# Swapping side chains on a nanobody against cytochrome b-c1 subunit 7

The target is cytochrome b-c1 complex subunit 7 from green plants (Viridiplantae).

Target sequence: MALSAFTRWLTDPSRNWFARQHCKTVSRRLKNYGLRYDDLYDPMYDLDIKEALARLPRGIVDARNQRLKRAMDLSMKHEYLSKDLQAKQTPFRSYLQDMLALVKKERAEREALGALPLYQRTIP

Starting nanobody sequence: EVQLVESGGGLVQPGGSLRLSCAASGRGFFIPDMAWYRQAPGKGRELVAGIFDNGNTHYADSVKGRFTISRDNAKNTLYLQMNSLRPEDTAVYYCVALAYRLTSSGILISSGRLYWGQGTLVTVSS

Structure prediction before any mutation:
């Protein structure tokens, strides 16, 4: 499931007081397991996420995968990340949003061209 | 998915009271925030009141002192007590929840998604 523009507005703490409270709540849960918000975008259920992850530098994707693996291990042990490590977490430091926006823009352009007269379409 | 069902709307005279309810259902979700929005005829949707999982609330200026939002986390039910109702409160009232998918062990496994109910009509007229 891709984020709507409205949901992005609600989760941006710089935009309103409502978003600040929401982000505080979510940040606490993310820090417990050493996760970032962008780690929550699931490529299994969204082809735009899958494409965006495929286009990101390998080091970024590897770090994402390591955070997810660590979170799963902690969860299986019924533990949280240590307090010292939680303090070092940056749960809202984005790595995915710019690429996701580009992927969505490119798909929207393809769909707009698909509505053009048939001779201009690239259809198999 | 999260399903939201509103109830409690109806016709009421100015100065009257109504209590809206919204039952949220769904397995494996964390719902940190819930809110009531309303849409009067010919107008856009506006926030009426919001409540966070820590109990903090927020109200639109137009309803402060007259409306009270509350939530029963055990039942996943949101409430809006509306007192001293005015004709300008006439609108379709929507329950809104911002929800995340959650494993049984407590890990968030999705980004947040906004869910809307179908709305319940409140009419305030003499």
């Amino acid at each position: 499931m891709a984020l709507s523009a409205f949901t992005r507005w609600l989760t941006d703490p710089s935009r309103n007081w409502f978003a600040r409270q929401h982000c505080k709540t979510v940040s606490r849960r993310l820090k417990n397991y050493g996760l970032r918000y962008d780690d929550l975008y699931d490529p299994m259920y969204d082809l735009d996420i899958k494409e965006a992850l495929a286009r990101l530098p390998r080091g970024i994707v590897d770090a994402r995968n390591q955070r997810l693996k660590r979170a799963m291990d902690l969860s299986m042990k019924h533990e949280y990340l240590s307090k010292d490590l939680q303090a070092k977490q940056t749960p809202f430091r984005s790595y995915l949003q710019d690429m996701l926006a580009l992927v969505k823009k490119e798909r929207a352009e393809r769909e707009a061209l698909g509505a053009l007269p048939l001779y201009q379409r690239t259809i198999p | 998915e999260v399903q939201l069902v509103e109830s409690g709307g109806g016709l009421v005279q100015p100065g009257g009271s109504l209590r809206l309810s919204c039952a949220a259902s769904g397995r494996g979700f964390f719902i940190p925030d819930m809110a009531w929005y309303r849409q009067a005829p010919g107008k856009g949707r506006e926030l009426v009141a919001g409540i966070f999982d820590n109990g903090n609330t927020h109200y639109a200026d137009s309803v402060k002192g007259r409306f009270t939002i509350s939530r029963d986390n055990a039942k996943n039910t949101l409430y809006l007590q509306m007192n001293s109702l005015r004709p300008e409160d006439t609108a379709v009232y929507y329950c809104v929840a911002l929800a995340y998918r959650l494993t049984s062990s407590g890990i968030l496994i999705s980004s947040g998604r906004l869910y809307w109910g179908q709305g319940t009509l409140v009419t305030v007229s003499s």

Every structure and binding outcome here is a computed prediction, not a laboratory measurement.

## CDR3 and CDR1 around the target's Phe6 and His22

L98V on the binder, numbered sequentially along the chain: predicted binding goes up relative to the starting design. In CDR3, Leu98 rests against the target's His22, while Val98 also meets Phe6, Trp9 and Phe18. Nearby, the binder's Asp33 gains a hydrogen bond to target Thr25. The shorter, branched side chain may let this aromatic patch settle closer. This mutant becomes the parent sequence, the one further swaps build on.

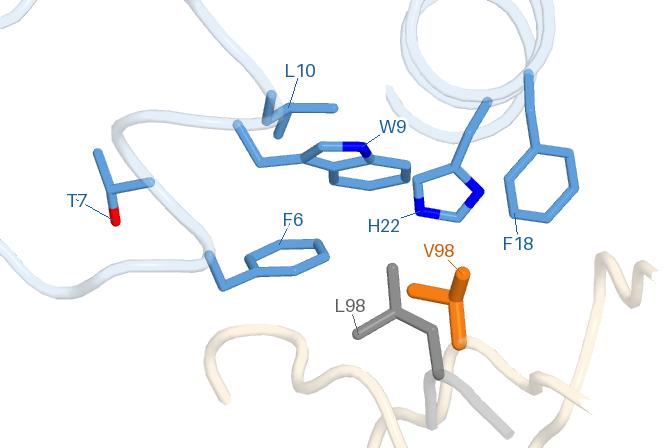
L98V, with the old side chain in gray, the new one in orange, and target residues including Phe6, Trp9, Phe18 and His22 in blue. Here and below, any dashes link polar atoms that lie close in one sampled model; the text counts only contacts that most of the models share.

The D33T+S110V mutant is compared with the parent sequence, and its predicted binding is far worse. Asp33, in CDR1, hydrogen-bonds to the target's His22 and Thr25, whereas Ser110, in CDR3, only grazes target Leu40. The mutant cannot be placed reliably on the target, so its contacts are unknown. Losing the aspartate is the likelier cause, but the swaps are not tested separately.

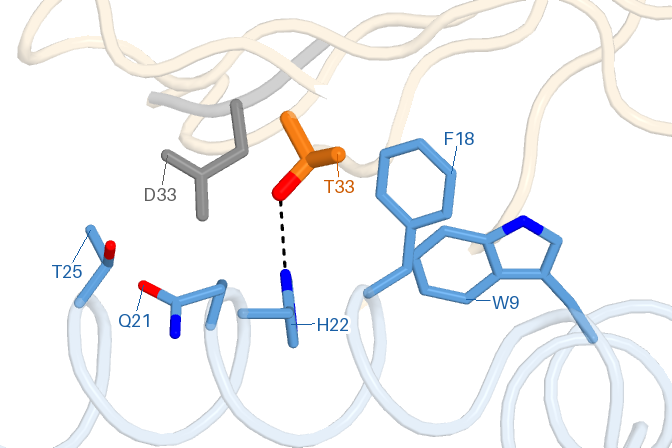
D33T beside the target's Phe18, His22 and Thr25.

Versus the parent sequence, the R113V mutant is predicted to be an equally good binder. Arginine and valine both just skim the target's Phe6 from this CDR3 position, suggesting that the positive charge adds little. The parent sequence keeps Arg113.

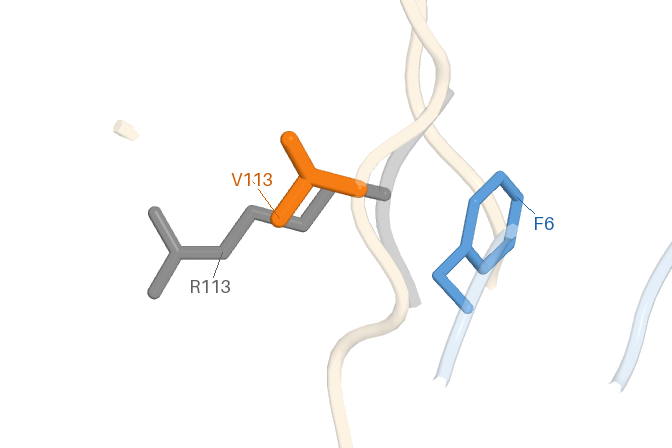
R113V near the target's Phe6.

## Along the target helix from Trp17 to Arg29

With F30W on the binder, computed binding rises over the parent sequence. Phe30, in CDR1, lies against the target's Arg29, and Trp30 reaches Thr25 as well. Arg29 also trades a salt bridge with the binder's Asp53 for a hydrogen bond to the backbone of binder Gly106. The broader indole ring plausibly helps by covering more of the helix. F30W is carried forward.

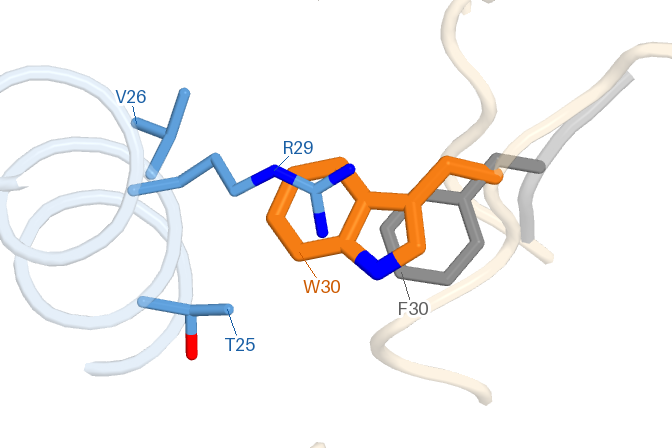
F30W with the target's Thr25, Val26 and Arg29.

Set against the parent sequence, the D33Q mutant comes out worse in predicted binding. Gln33 still hydrogen-bonds to the target's His22, but it loses aspartate's bond to Thr25 and its packing against Phe18, His22 and Thr25. The binder's framework residues Tyr37 and Leu47 also let go of target Asn16. A longer, neutral amide seems a poor substitute for the compact carboxylate, and Asp33 stays.

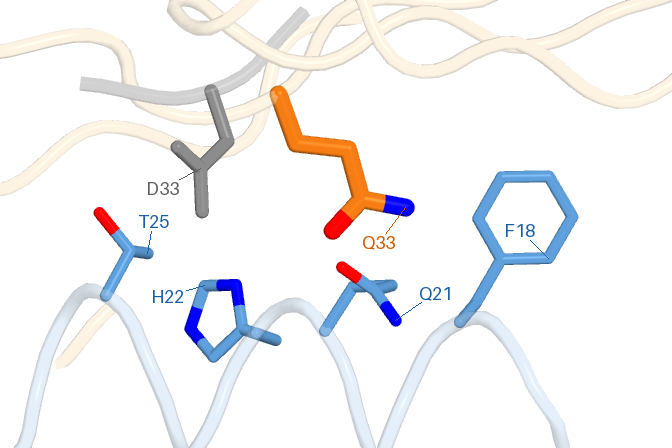
D33Q facing the target's Phe18, Gln21, His22 and Thr25.

Next to the parent sequence, the Y100H mutant is expected to be the weaker binder. Tyr100, in CDR3, hydrogen-bonds to the target's His22 and packs against Phe6, His22, Val26 and Tyr37. His100 preserves the hydrogen bond but packs only against Phe6. That points to a need for the larger ring's reach, and the swap is dropped.

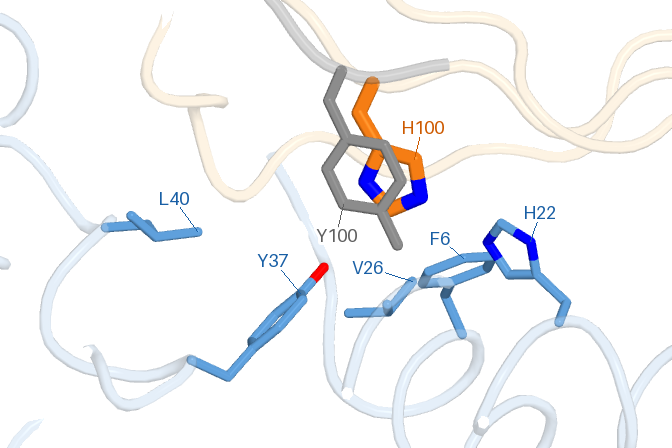
Y100H among the target's Phe6, His22, Val26, Tyr37 and Leu40.

D33Y+G106L on the binder: modelled binding falls far below the parent sequence. The binder's new Tyr33 leans on target Trp9 and gives up the hydrogen bonds to His22 and Thr25. In CDR3, Leu106 loses glycine's backbone bond to target Arg29 and makes only glancing contact with the target's Arg29 and Tyr33. Both swaps put bulk where a small residue made polar contacts, so either could be responsible. Neither is kept.

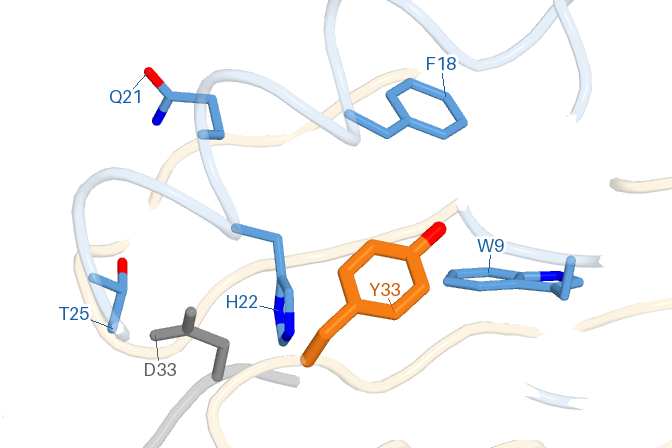
D33Y with the target's Trp9, Phe18, His22 and Thr25.

The F52A+V98I mutant is weighed against the parent sequence, and its predicted binding is equivalent. In CDR2, Phe52 covers the target's Trp17, Phe18 and Gln21, while Ala52 reaches only Gln21. Ile98 keeps valine's partners, and the binder's Tyr37 and Val96 pick up target Phe18. The new packing may offset the missing ring, though the pair cannot show what each swap does alone. The parent sequence is unchanged.

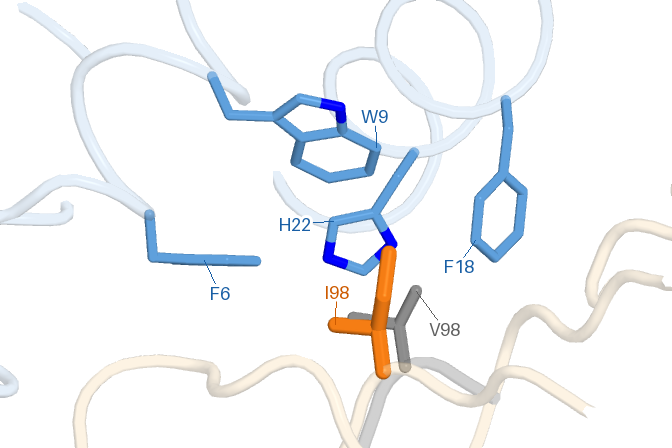
V98I amid the target's Phe6, Trp9, Phe18 and His22.

## CDR3 between the target's His22 and Ser75

Versus the parent sequence, the I107L mutant is predicted to be the stronger binder. Ile107 sits against the target's Tyr33, Ala71 and Ser75, and Leu107 adds Met72. The two side chains are the same size, but leucine branches farther from the backbone, which may fit this helical surface better. I107L joins the parent sequence.

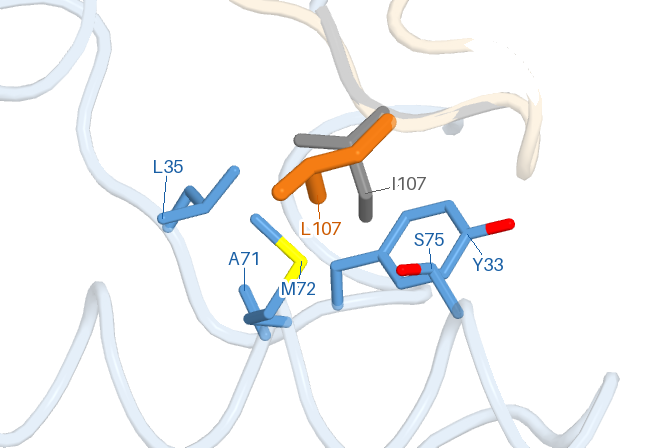
I107L beside the target's Tyr33, Ala71, Met72 and Ser75.

With Y100S on the binder, predicted binding drops sharply from the parent sequence. Tyr100 here hydrogen-bonds to the target's His22 and packs against His22, Val26, Tyr37 and Leu40. Ser100 holds no lasting contact with the target. Serine has a hydroxyl too, but presumably cannot deliver it to His22 or fill the space the ring leaves. Tyr100 stays.

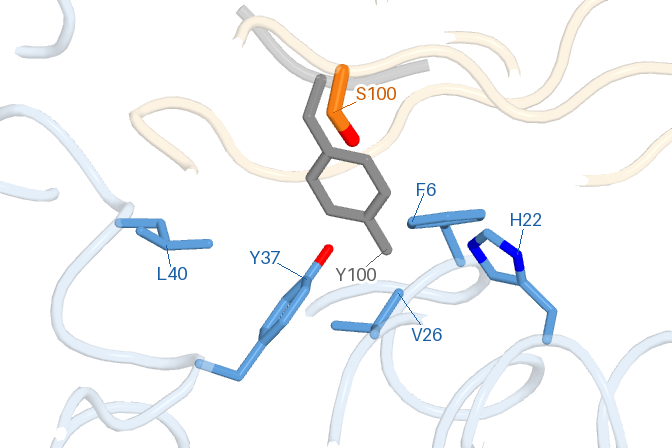
Y100S with the target's His22, Val26, Tyr37 and Leu40.

Compared with the parent sequence, the S105F mutant has about the same computed binding. Ser105 touches and hydrogen-bonds to the target's Ser75. Phe105 bonds to that residue through its backbone and extends its packing to Met76. The added hydrophobic surface brings no evident benefit, and the swap is left behind.

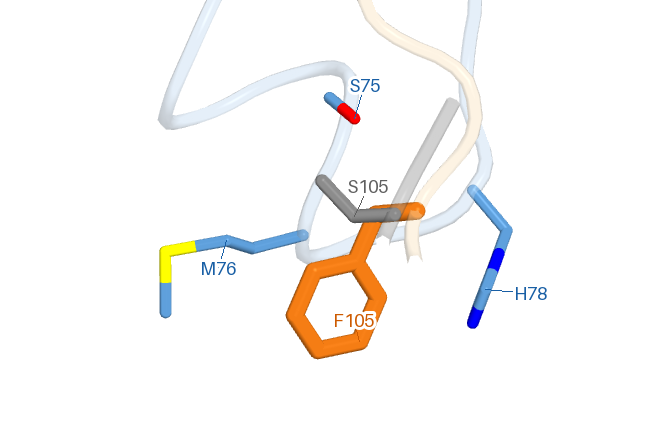
S105F near the target's Ser75, Met76 and His78.

## CDR3 around the target's Leu40

Against the parent sequence, the L102I+S111P mutant is expected to bind more strongly. Position 102 only brushes the target's Arg29 with either side chain. Ser111 lies against target Tyr37 and Tyr41, and Pro111 adds Leu40, while the binder's Tyr100 loses touch with target Tyr37 and Leu40. Proline's nonpolar ring may suit this patch and stiffen the loop, but a contribution from Ile102 cannot be excluded. Both swaps are carried forward.

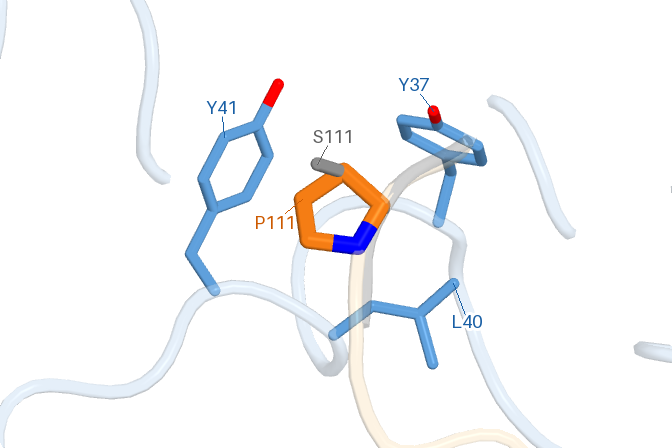
S111P against the target's Tyr37, Leu40 and Tyr41.

L108T on the binder: predicted binding is level with the parent sequence. Leu108 rests on the target's Arg29 and Leu40. Thr108 keeps Leu40 and hydrogen-bonds to Arg29 instead of packing against it, while the binder's Tyr37 loses its bond to target Asn16. The gains and losses may cancel, and the swap is not adopted.

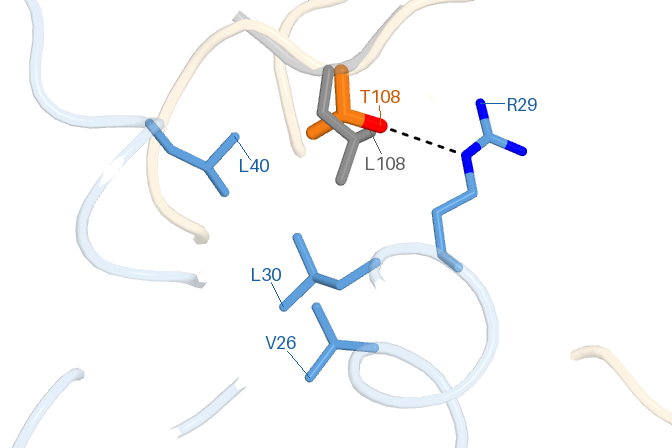
L108T with the target's Val26, Arg29, Leu30 and Leu40.

The L108P mutant is compared with the parent sequence, and its modelled binding is equivalent. Pro108 retains the target's Arg29 and Leu40 and adds Tyr33. The binder's Thr103 and Ser105 also make new hydrogen bonds to the target. These extra contacts do not explain the flat result, and Leu108 remains.

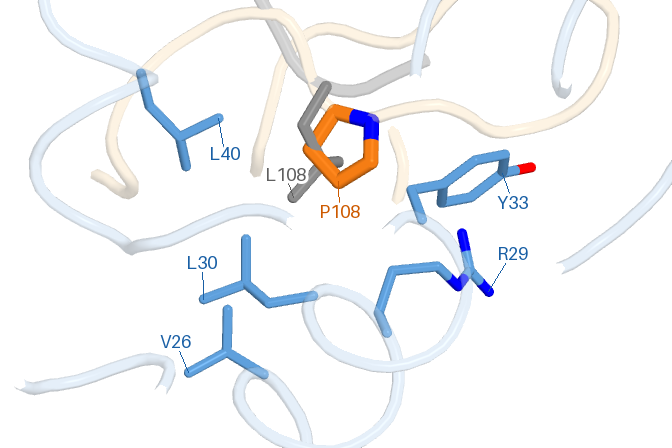
L108P beside the target's Arg29, Tyr33 and Leu40.

Versus the parent sequence, the L108I mutant is predicted to bind equally well. Ile108 meets the target's Arg29 and Leu40 just as leucine does. Together with threonine and proline, it suggests a position tolerant of several modest-sized shapes. The swap is not kept.

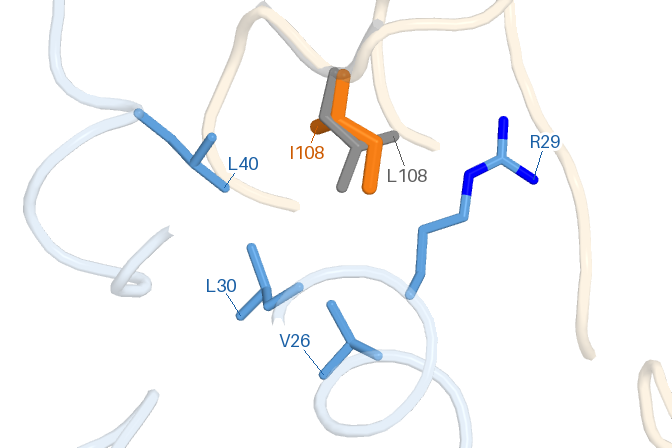
L108I near the target's Val26, Arg29, Leu30 and Leu40.

## The whole interface

The best design overall is L98V+F30W+I107L+L102I+S111P. Its predicted binding is far better than that of the starting design, and its interface is modelled with confidence.

Final nanobody sequence: EVQLVESGGGLVQPGGSLRLSCAASGRGFWIPDMAWYRQAPGKGRELVAGIFDNGNTHYADSVKGRFTISRDNAKNTLYLQMNSLRPEDTAVYYCVAVAYRITSSGLLISPGRLYWGQGTLVTVSS

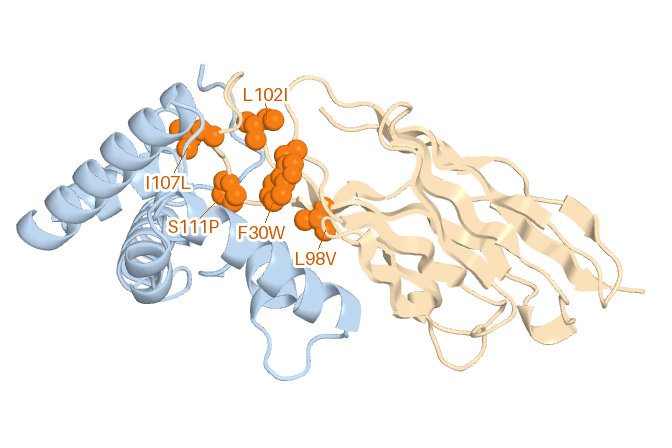
The final complex, with the target in pale blue, the binder in pale orange and the side chains that differ from the start as orange spheres.

The predictions favor a binder anchored around the target's His22. That means a short carboxylate at binder position 33, bonding to His22 and Thr25, and a tyrosine at 100 that pairs a His22 hydrogen bond with ring packing against Val26.

Around that anchor, they favor well-fitted hydrophobic side chains on the binder: valine at 98 for the target's Phe6, Trp9 and Phe18, tryptophan at 30 across Thr25 and Arg29, and leucine at 107 against Ala71, Met72 and Ser75. Proline at 111, tested only alongside Ile102, covers the target's Tyr37, Leu40 and Tyr41.

Binder positions 105, 108 and 113 accept the alternatives tried, and extra contacts at 105 or 108 bring no predicted gain. What the predictions discourage is shrinking Tyr100 or replacing Asp33, although only the glutamine swap tests that aspartate on its own. At both positions, keeping the hydrogen bond to His22 is not enough when the surrounding contacts are lost.